# A nanobody against the helical face of ParE

The nanobody covered a largely helical surface of ParE, a plasmid stabilization protein from Pseudomonadota, together with a neighboring strand and loop segments. Acidic side chains lay among hydrophobic ones on this surface.

Target sequence: MTETSWRIRLGAEAERDFLRILQYTAETFGPRQTAIYKATLMDALAELTQGPNVAGSRARDEILPGVRTLHLARRGRRGRHFIMYRAAEGKVVEVLRILHDAMDLARHIPPDIG

Starting nanobody: EVQLLESGGGEVQPGGSLRLSCAASGFTIGDYYTSWYRQAPGKQREWVSTIYLMGGTYYAESVKGRFTISRDNAKNTLYLQMSSLRAEDTAVYYCAKGHFGLRNIRPRPVSWGQGTLVTVKP

All structures and effects on binding described here came from a model that predicts structure, and none was measured in a laboratory. Each round mutated the incumbent, the best design up to that point, and was compared with it. Residues are numbered sequentially along each chain, without an antibody numbering scheme.

## CDR2 and the target's helix and strand

Round 1 tried Y58Q in CDR2, and predicted binding was reduced. The tyrosine had lain against target R75 and hydrogen-bonded to it, whereas the variant could not be placed reliably. Glutamine can also form hydrogen bonds, so the missing ring may have mattered.

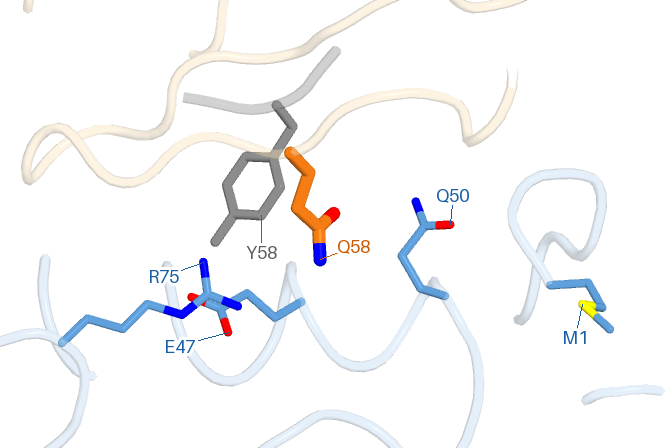
Y58Q beside target E47, Q50 and R75, with the old side chain gray, the new one orange and target residues blue. These views use one predicted model apiece and draw its polar contacts as dashes; the text follows the consensus of the predictions, so the two can differ.

In round 2, L53N+I105L was disfavored by the calculation. Binder L53 in CDR2 had rested on A39, M42 and D43 of the target helix, and I105 in CDR3 on target strand residue I8. No dependable arrangement emerged, and the added polarity at 53 could not be separated from the altered branching at 105.

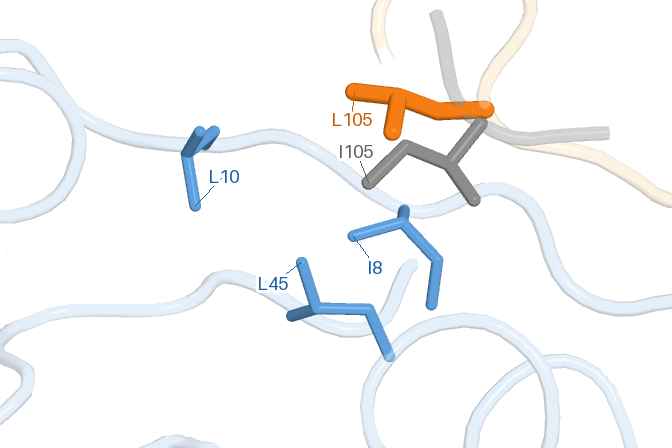
I105L with target I8, L10 and L45.

Round 3, Y52I, gave what was expected to be a weaker binder. This CDR2 tyrosine had spanned target D43, A46 and E47, a stretch that branched isoleucine probably covered less well than a flat ring. The variant's own placement was uncertain.

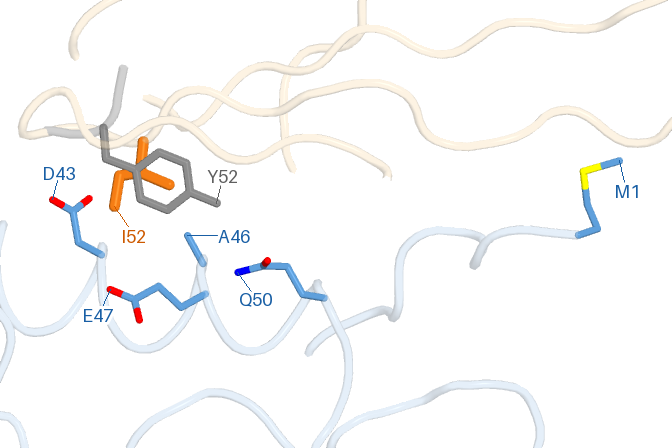
Y52I near target D43, A46 and E47.

## CDR3 and the hydrophobic patch

With F100M in round 4, the modelled interface improved, and the variant became the incumbent. Phenylalanine in CDR3 had contacted target M42, L45 and A46; methionine kept M42 and A46 as the nanobody shifted. Binder Y33 moved its packing from target A46 to D43, and binder Y58 gained target E47. A flexible side chain may have let the surrounding loops settle better.

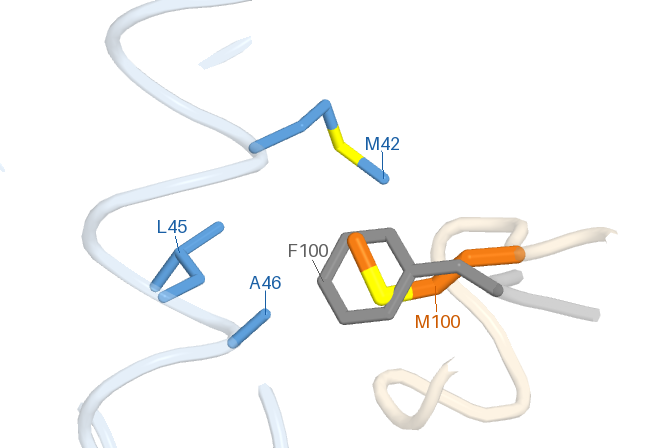
F100M against target M42, L45 and A46.

Round 5 combined L53H+G101W+L102Y, and predicted binding was greatly reduced. Binder L53 had sat on target A39 and D43, while in CDR3, G101 had grazed target M42 and L102 had covered target L10 and F18. The new rings may have crowded the interface, but there was no trustworthy complex to show this.

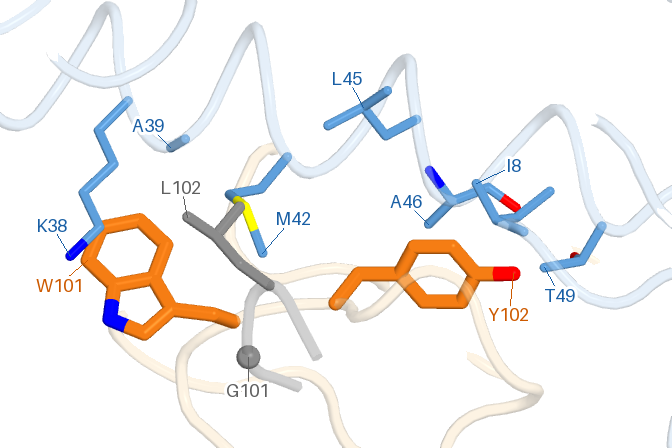
L102Y and G101W laid onto the earlier design's pose, near target I8, M42 and L45.

## The loops around target D43

Y33R, in round 6, was strongly disfavored. The CDR1 tyrosine had both packed against target D43 and hydrogen-bonded to it. Although arginine might seem a natural partner for aspartate, the variant found no convincing position, suggesting that opposite charge could not replace the ring.

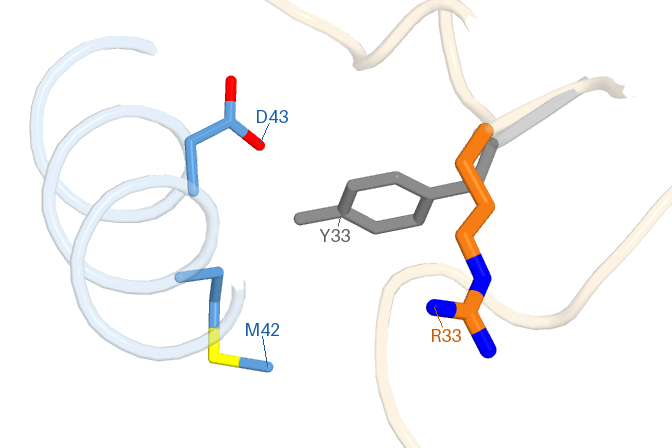
Y33R overlaid on the earlier pose, with target M42 and D43.

Round 7 tested L53F, and the modelled interface deteriorated sharply. Leucine had fitted against target A39 and D43, with its backbone hydrogen-bonded to D43; the variant could not be positioned with confidence. Since phenylalanine is also hydrophobic, size or shape was the likely problem.

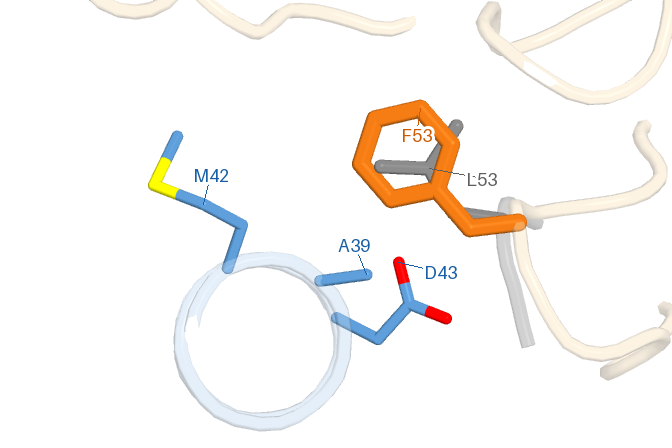
L53F superimposed on the earlier pose, beside target A39, M42 and D43.

In round 8, Y52K+G101I+R106M was expected to be a much weaker binder. It removed the ring over target D43, A46 and E47, added bulk beside target M42, and replaced a CDR3 arginine that skimmed target S5, W6 and T49. The binding geometry was unresolved. Losing the ring was a plausible contributor, given round 3.

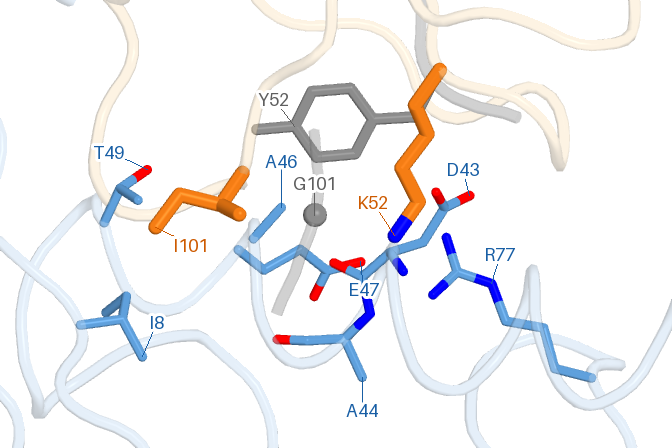
Y52K and G101I on the earlier pose, with target I8, D43, A46 and E47.

## The strand edge and the adjoining helix

Round 9 introduced I105V+R106V, which reduced predicted binding. Binder I105 had reached target I8, L10 and L45, but the shorter valine missed L10, and position 106 stayed peripheral. Binder M54 gained packing and a backbone hydrogen bond with target R77, while binder Y58 lost target Q50. Poorer filling of the hydrophobic patch may have contributed.

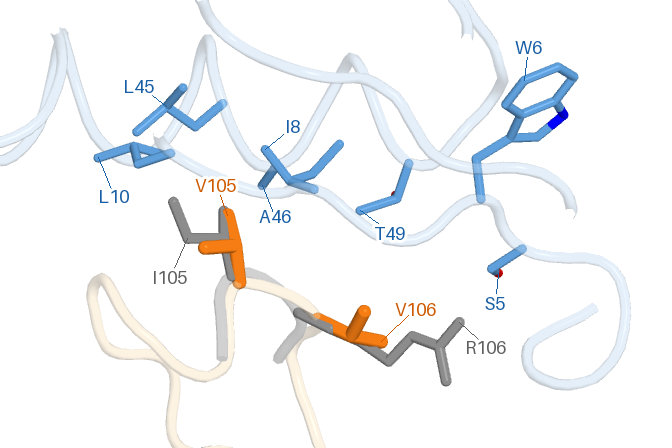
I105V and R106V with target W6, I8, L10, L45 and T49.

The calculation favored Y52F+N104D+R106V in round 10, making it the incumbent. Binder F52 kept the tyrosine's helix contacts and added target M1, D104 had no stable partner, and V106 only brushed the target. Binder Y33 regained a hydrogen bond to the target M42 backbone and moved its packing from D43 to A46. No single mutation could be credited.

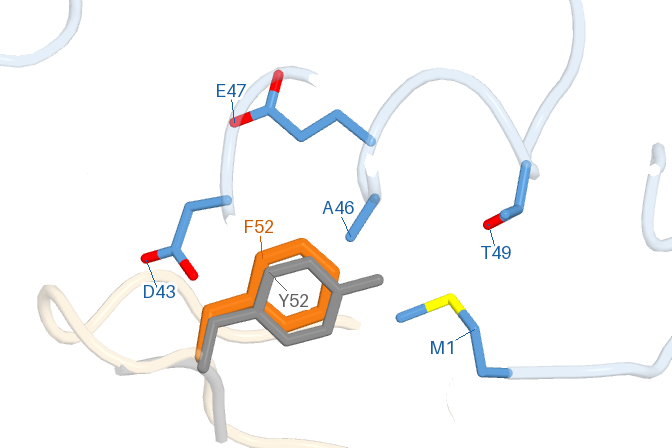
Y52F among target M1, D43, A46 and E47.

Round 11 paired L53E+L102I, and predicted binding was severely reduced. The leucines had covered target A39 and D43, and L10 and F18, respectively, and no reliable complex was obtained without them. Glutamate may have been repelled by D43, although the changed branching at binder position 102 could also have interfered.

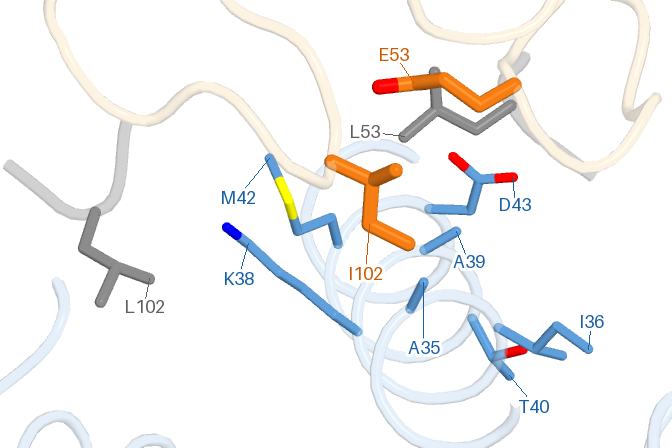
L102I and L53E laid onto the earlier pose, near target A39, M42 and D43.

F52Y in round 12 left predicted binding essentially unchanged, and the incumbent kept F52. The restored hydroxyl bonded to the backbone of target A46, while binder positions 52 and 107 both lost target M1. Either ring apparently served, so Y52F alone was unlikely to explain round 10.

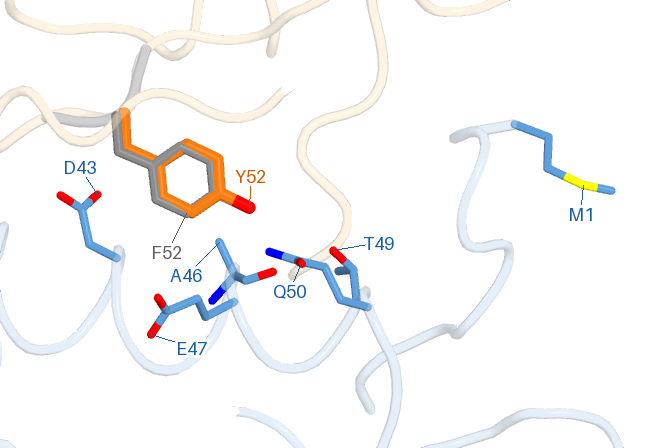
F52Y beside target M1, D43, A46 and E47.

Round 13, M100I, made no appreciable difference to the calculation, and methionine stayed. It had packed against target M42 and A46, whereas isoleucine merely grazed M42. Extensive contact here therefore seemed dispensable, and round 4 may have owed more to removing the ring than to adding methionine.

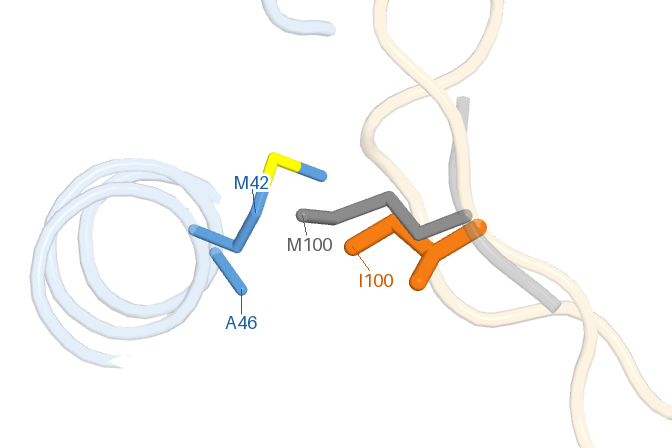
M100I with target M42 and A46.

## The target's N-terminus and the interface rim

With T50V+F52H in round 14, the modelled interface deteriorated. Histidine retained target D43, A46 and E47, but both mutated CDR2 positions lost target M1, as did binder P107 and framework residue W47. Releasing the N-terminus may have outweighed a new contact between binder L102 and target L19.

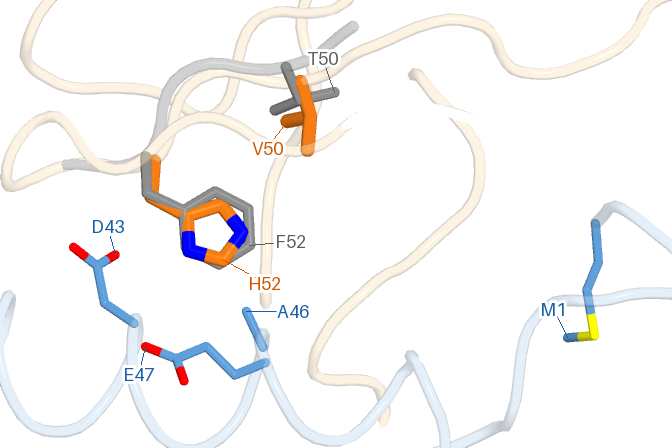
F52H and T50V near target M1, D43, A46 and E47.

Round 15 brought G98L+V106R into CDR3; predicted binding improved, and both mutations were carried forward. Position 98 had no persistent target contact before or after, and arginine only skimmed target S5 and R7, where valine had skimmed W6, R7 and T49. These contacts did not explain the gain.

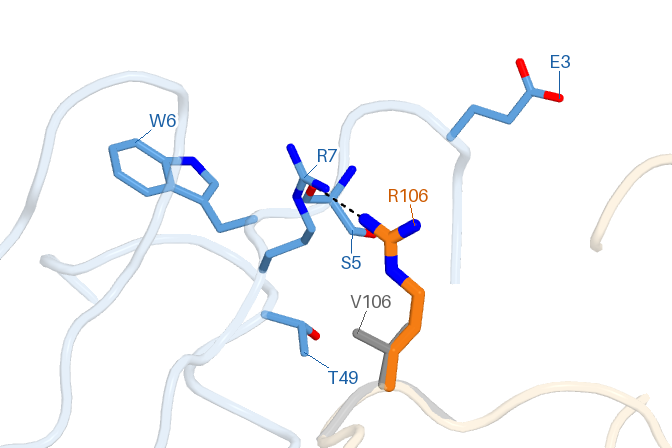
V106R alongside target S5, W6, R7 and T49.

## The helix face and its flanks

Round 16, Y33I+F52Y+G56L, was heavily disfavored by the calculation. Isoleucine lost the hydrogen bonds of binder Y33 to target M42 and D43 and hardly reached the helix. Binder Y52 kept its helix contacts but not target M1, and L56 in CDR2 met target R75, where glycine had grazed R77. Because F52Y had been neutral alone, suspicion fell mainly on Y33I, without excluding G56L.

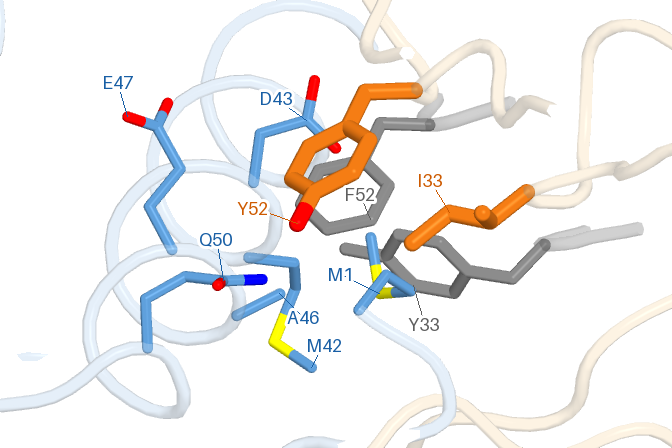
F52Y and Y33I with target M1, M42, D43 and A46.

M54K+M100Y, in round 17, was expected to bind far more weakly. In CDR2, lysine preserved methionine's packing on target A39 and D43 and its backbone hydrogen bond to D43. Binder Y100 kept target M42 and A46 and added a hydrogen bond to the M42 backbone. However, binder R106 now pressed against the like-charged target R7. That repulsion, a charge at 54 or a ring at 100 could each have been costly.

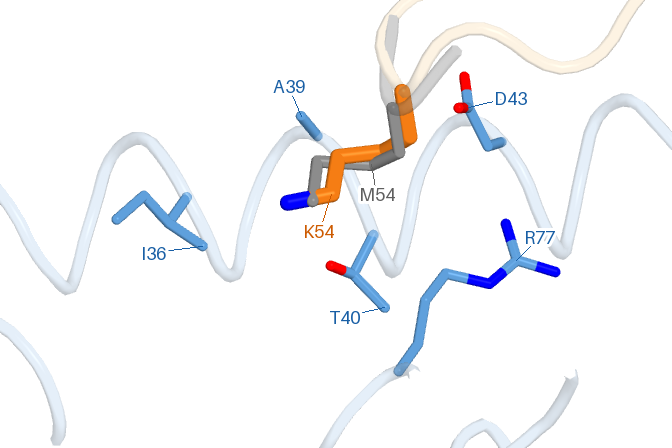
M54K beside target I36, A39, T40 and D43.

After Y33F in round 18, predicted binding was about the same, and the incumbent kept tyrosine. Phenylalanine gave up the hydrogen bonds to target M42 and D43 but lay against D43 and A46. Binder Y58 gained a hydrogen bond to target R75, and binder P107 reached target A46. Read with rounds 6 and 16, this suggested that the ring mattered more than its hydroxyl.

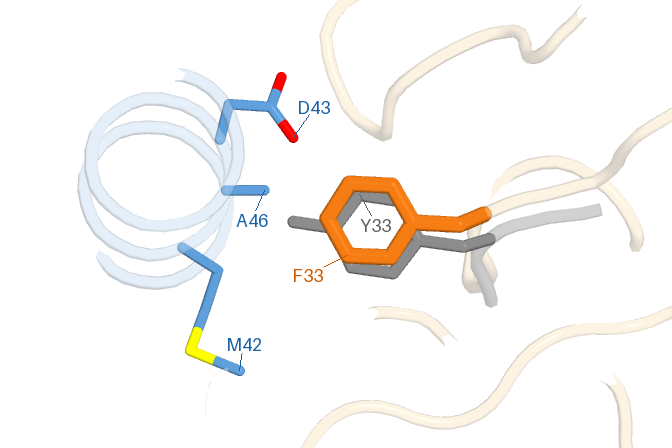
Y33F against target M42, D43 and A46.

Round 19 tested T50K+M100Y+L102Y, and the modelled interface deteriorated. Binder K50 replaced a glancing contact with target M1 by a salt bridge to E3, while Y100 kept target M42 but lost A46. Binder Y102 left target L10 and spread over E15, F18, L19 and M42. Binder R103 also packed against target E15, and R106 again approached target R7. The new contacts apparently did not make up for the lost packing or the repulsion.

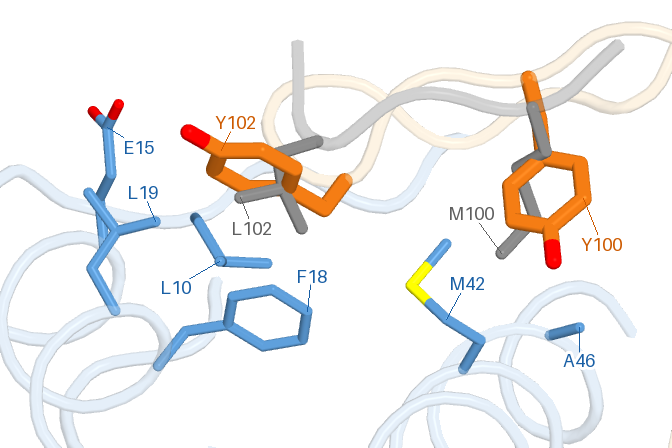
L102Y and M100Y with target L10, E15, F18, M42 and A46.

## The interface as a whole

The best design overall was the incumbent from round 15. It differed from the start by Y52F+G98L+F100M+N104D and was expected to be a much stronger binder, with a confidently predicted interface.

Final nanobody: EVQLLESGGGEVQPGGSLRLSCAASGFTIGDYYTSWYRQAPGKQREWVSTIFLMGGTYYAESVKGRFTISRDNAKNTLYLQMSSLRAEDTAVYYCAKLHMGLRDIRPRPVSWGQGTLVTVKP

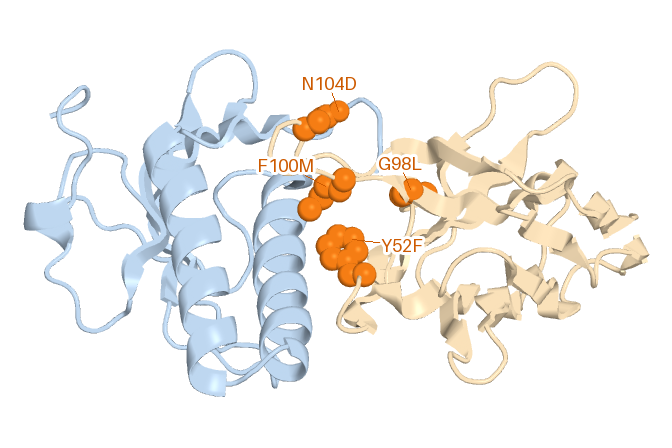
The whole final complex, with the target pale blue, the binder pale orange and side chains that differ from the start as orange spheres.

The predictions favored a binder gathered around target D43 and A46, with phenylalanine or tyrosine at binder positions 33 and 52. Binder L53 and M54 covered target A39 and offered backbone hydrogen bonds to D43. Every variant that replaced L53 was disfavored, although only phenylalanine was tested alone. Tyrosine was preferred to glutamine at binder position 58, where it finally met target E47 and Q50, and framework W47 covered target M1 and T2.

In CDR3, the predictions favored nonaromatic hydrophobic side chains: methionine or isoleucine at 100 near target M42, leucine at 102 on target L10 and F18, and isoleucine at 105 on target I8 and L45. Binder R103 added a salt bridge to target E15. The calculations argued against rings at binder positions 53 and 100 and, from combined mutations only, against added bulk at 101 and 102. They also disfavored every variant with a charged side chain at 33, 52, 53 or 54, even when that charge complemented the acidic helix.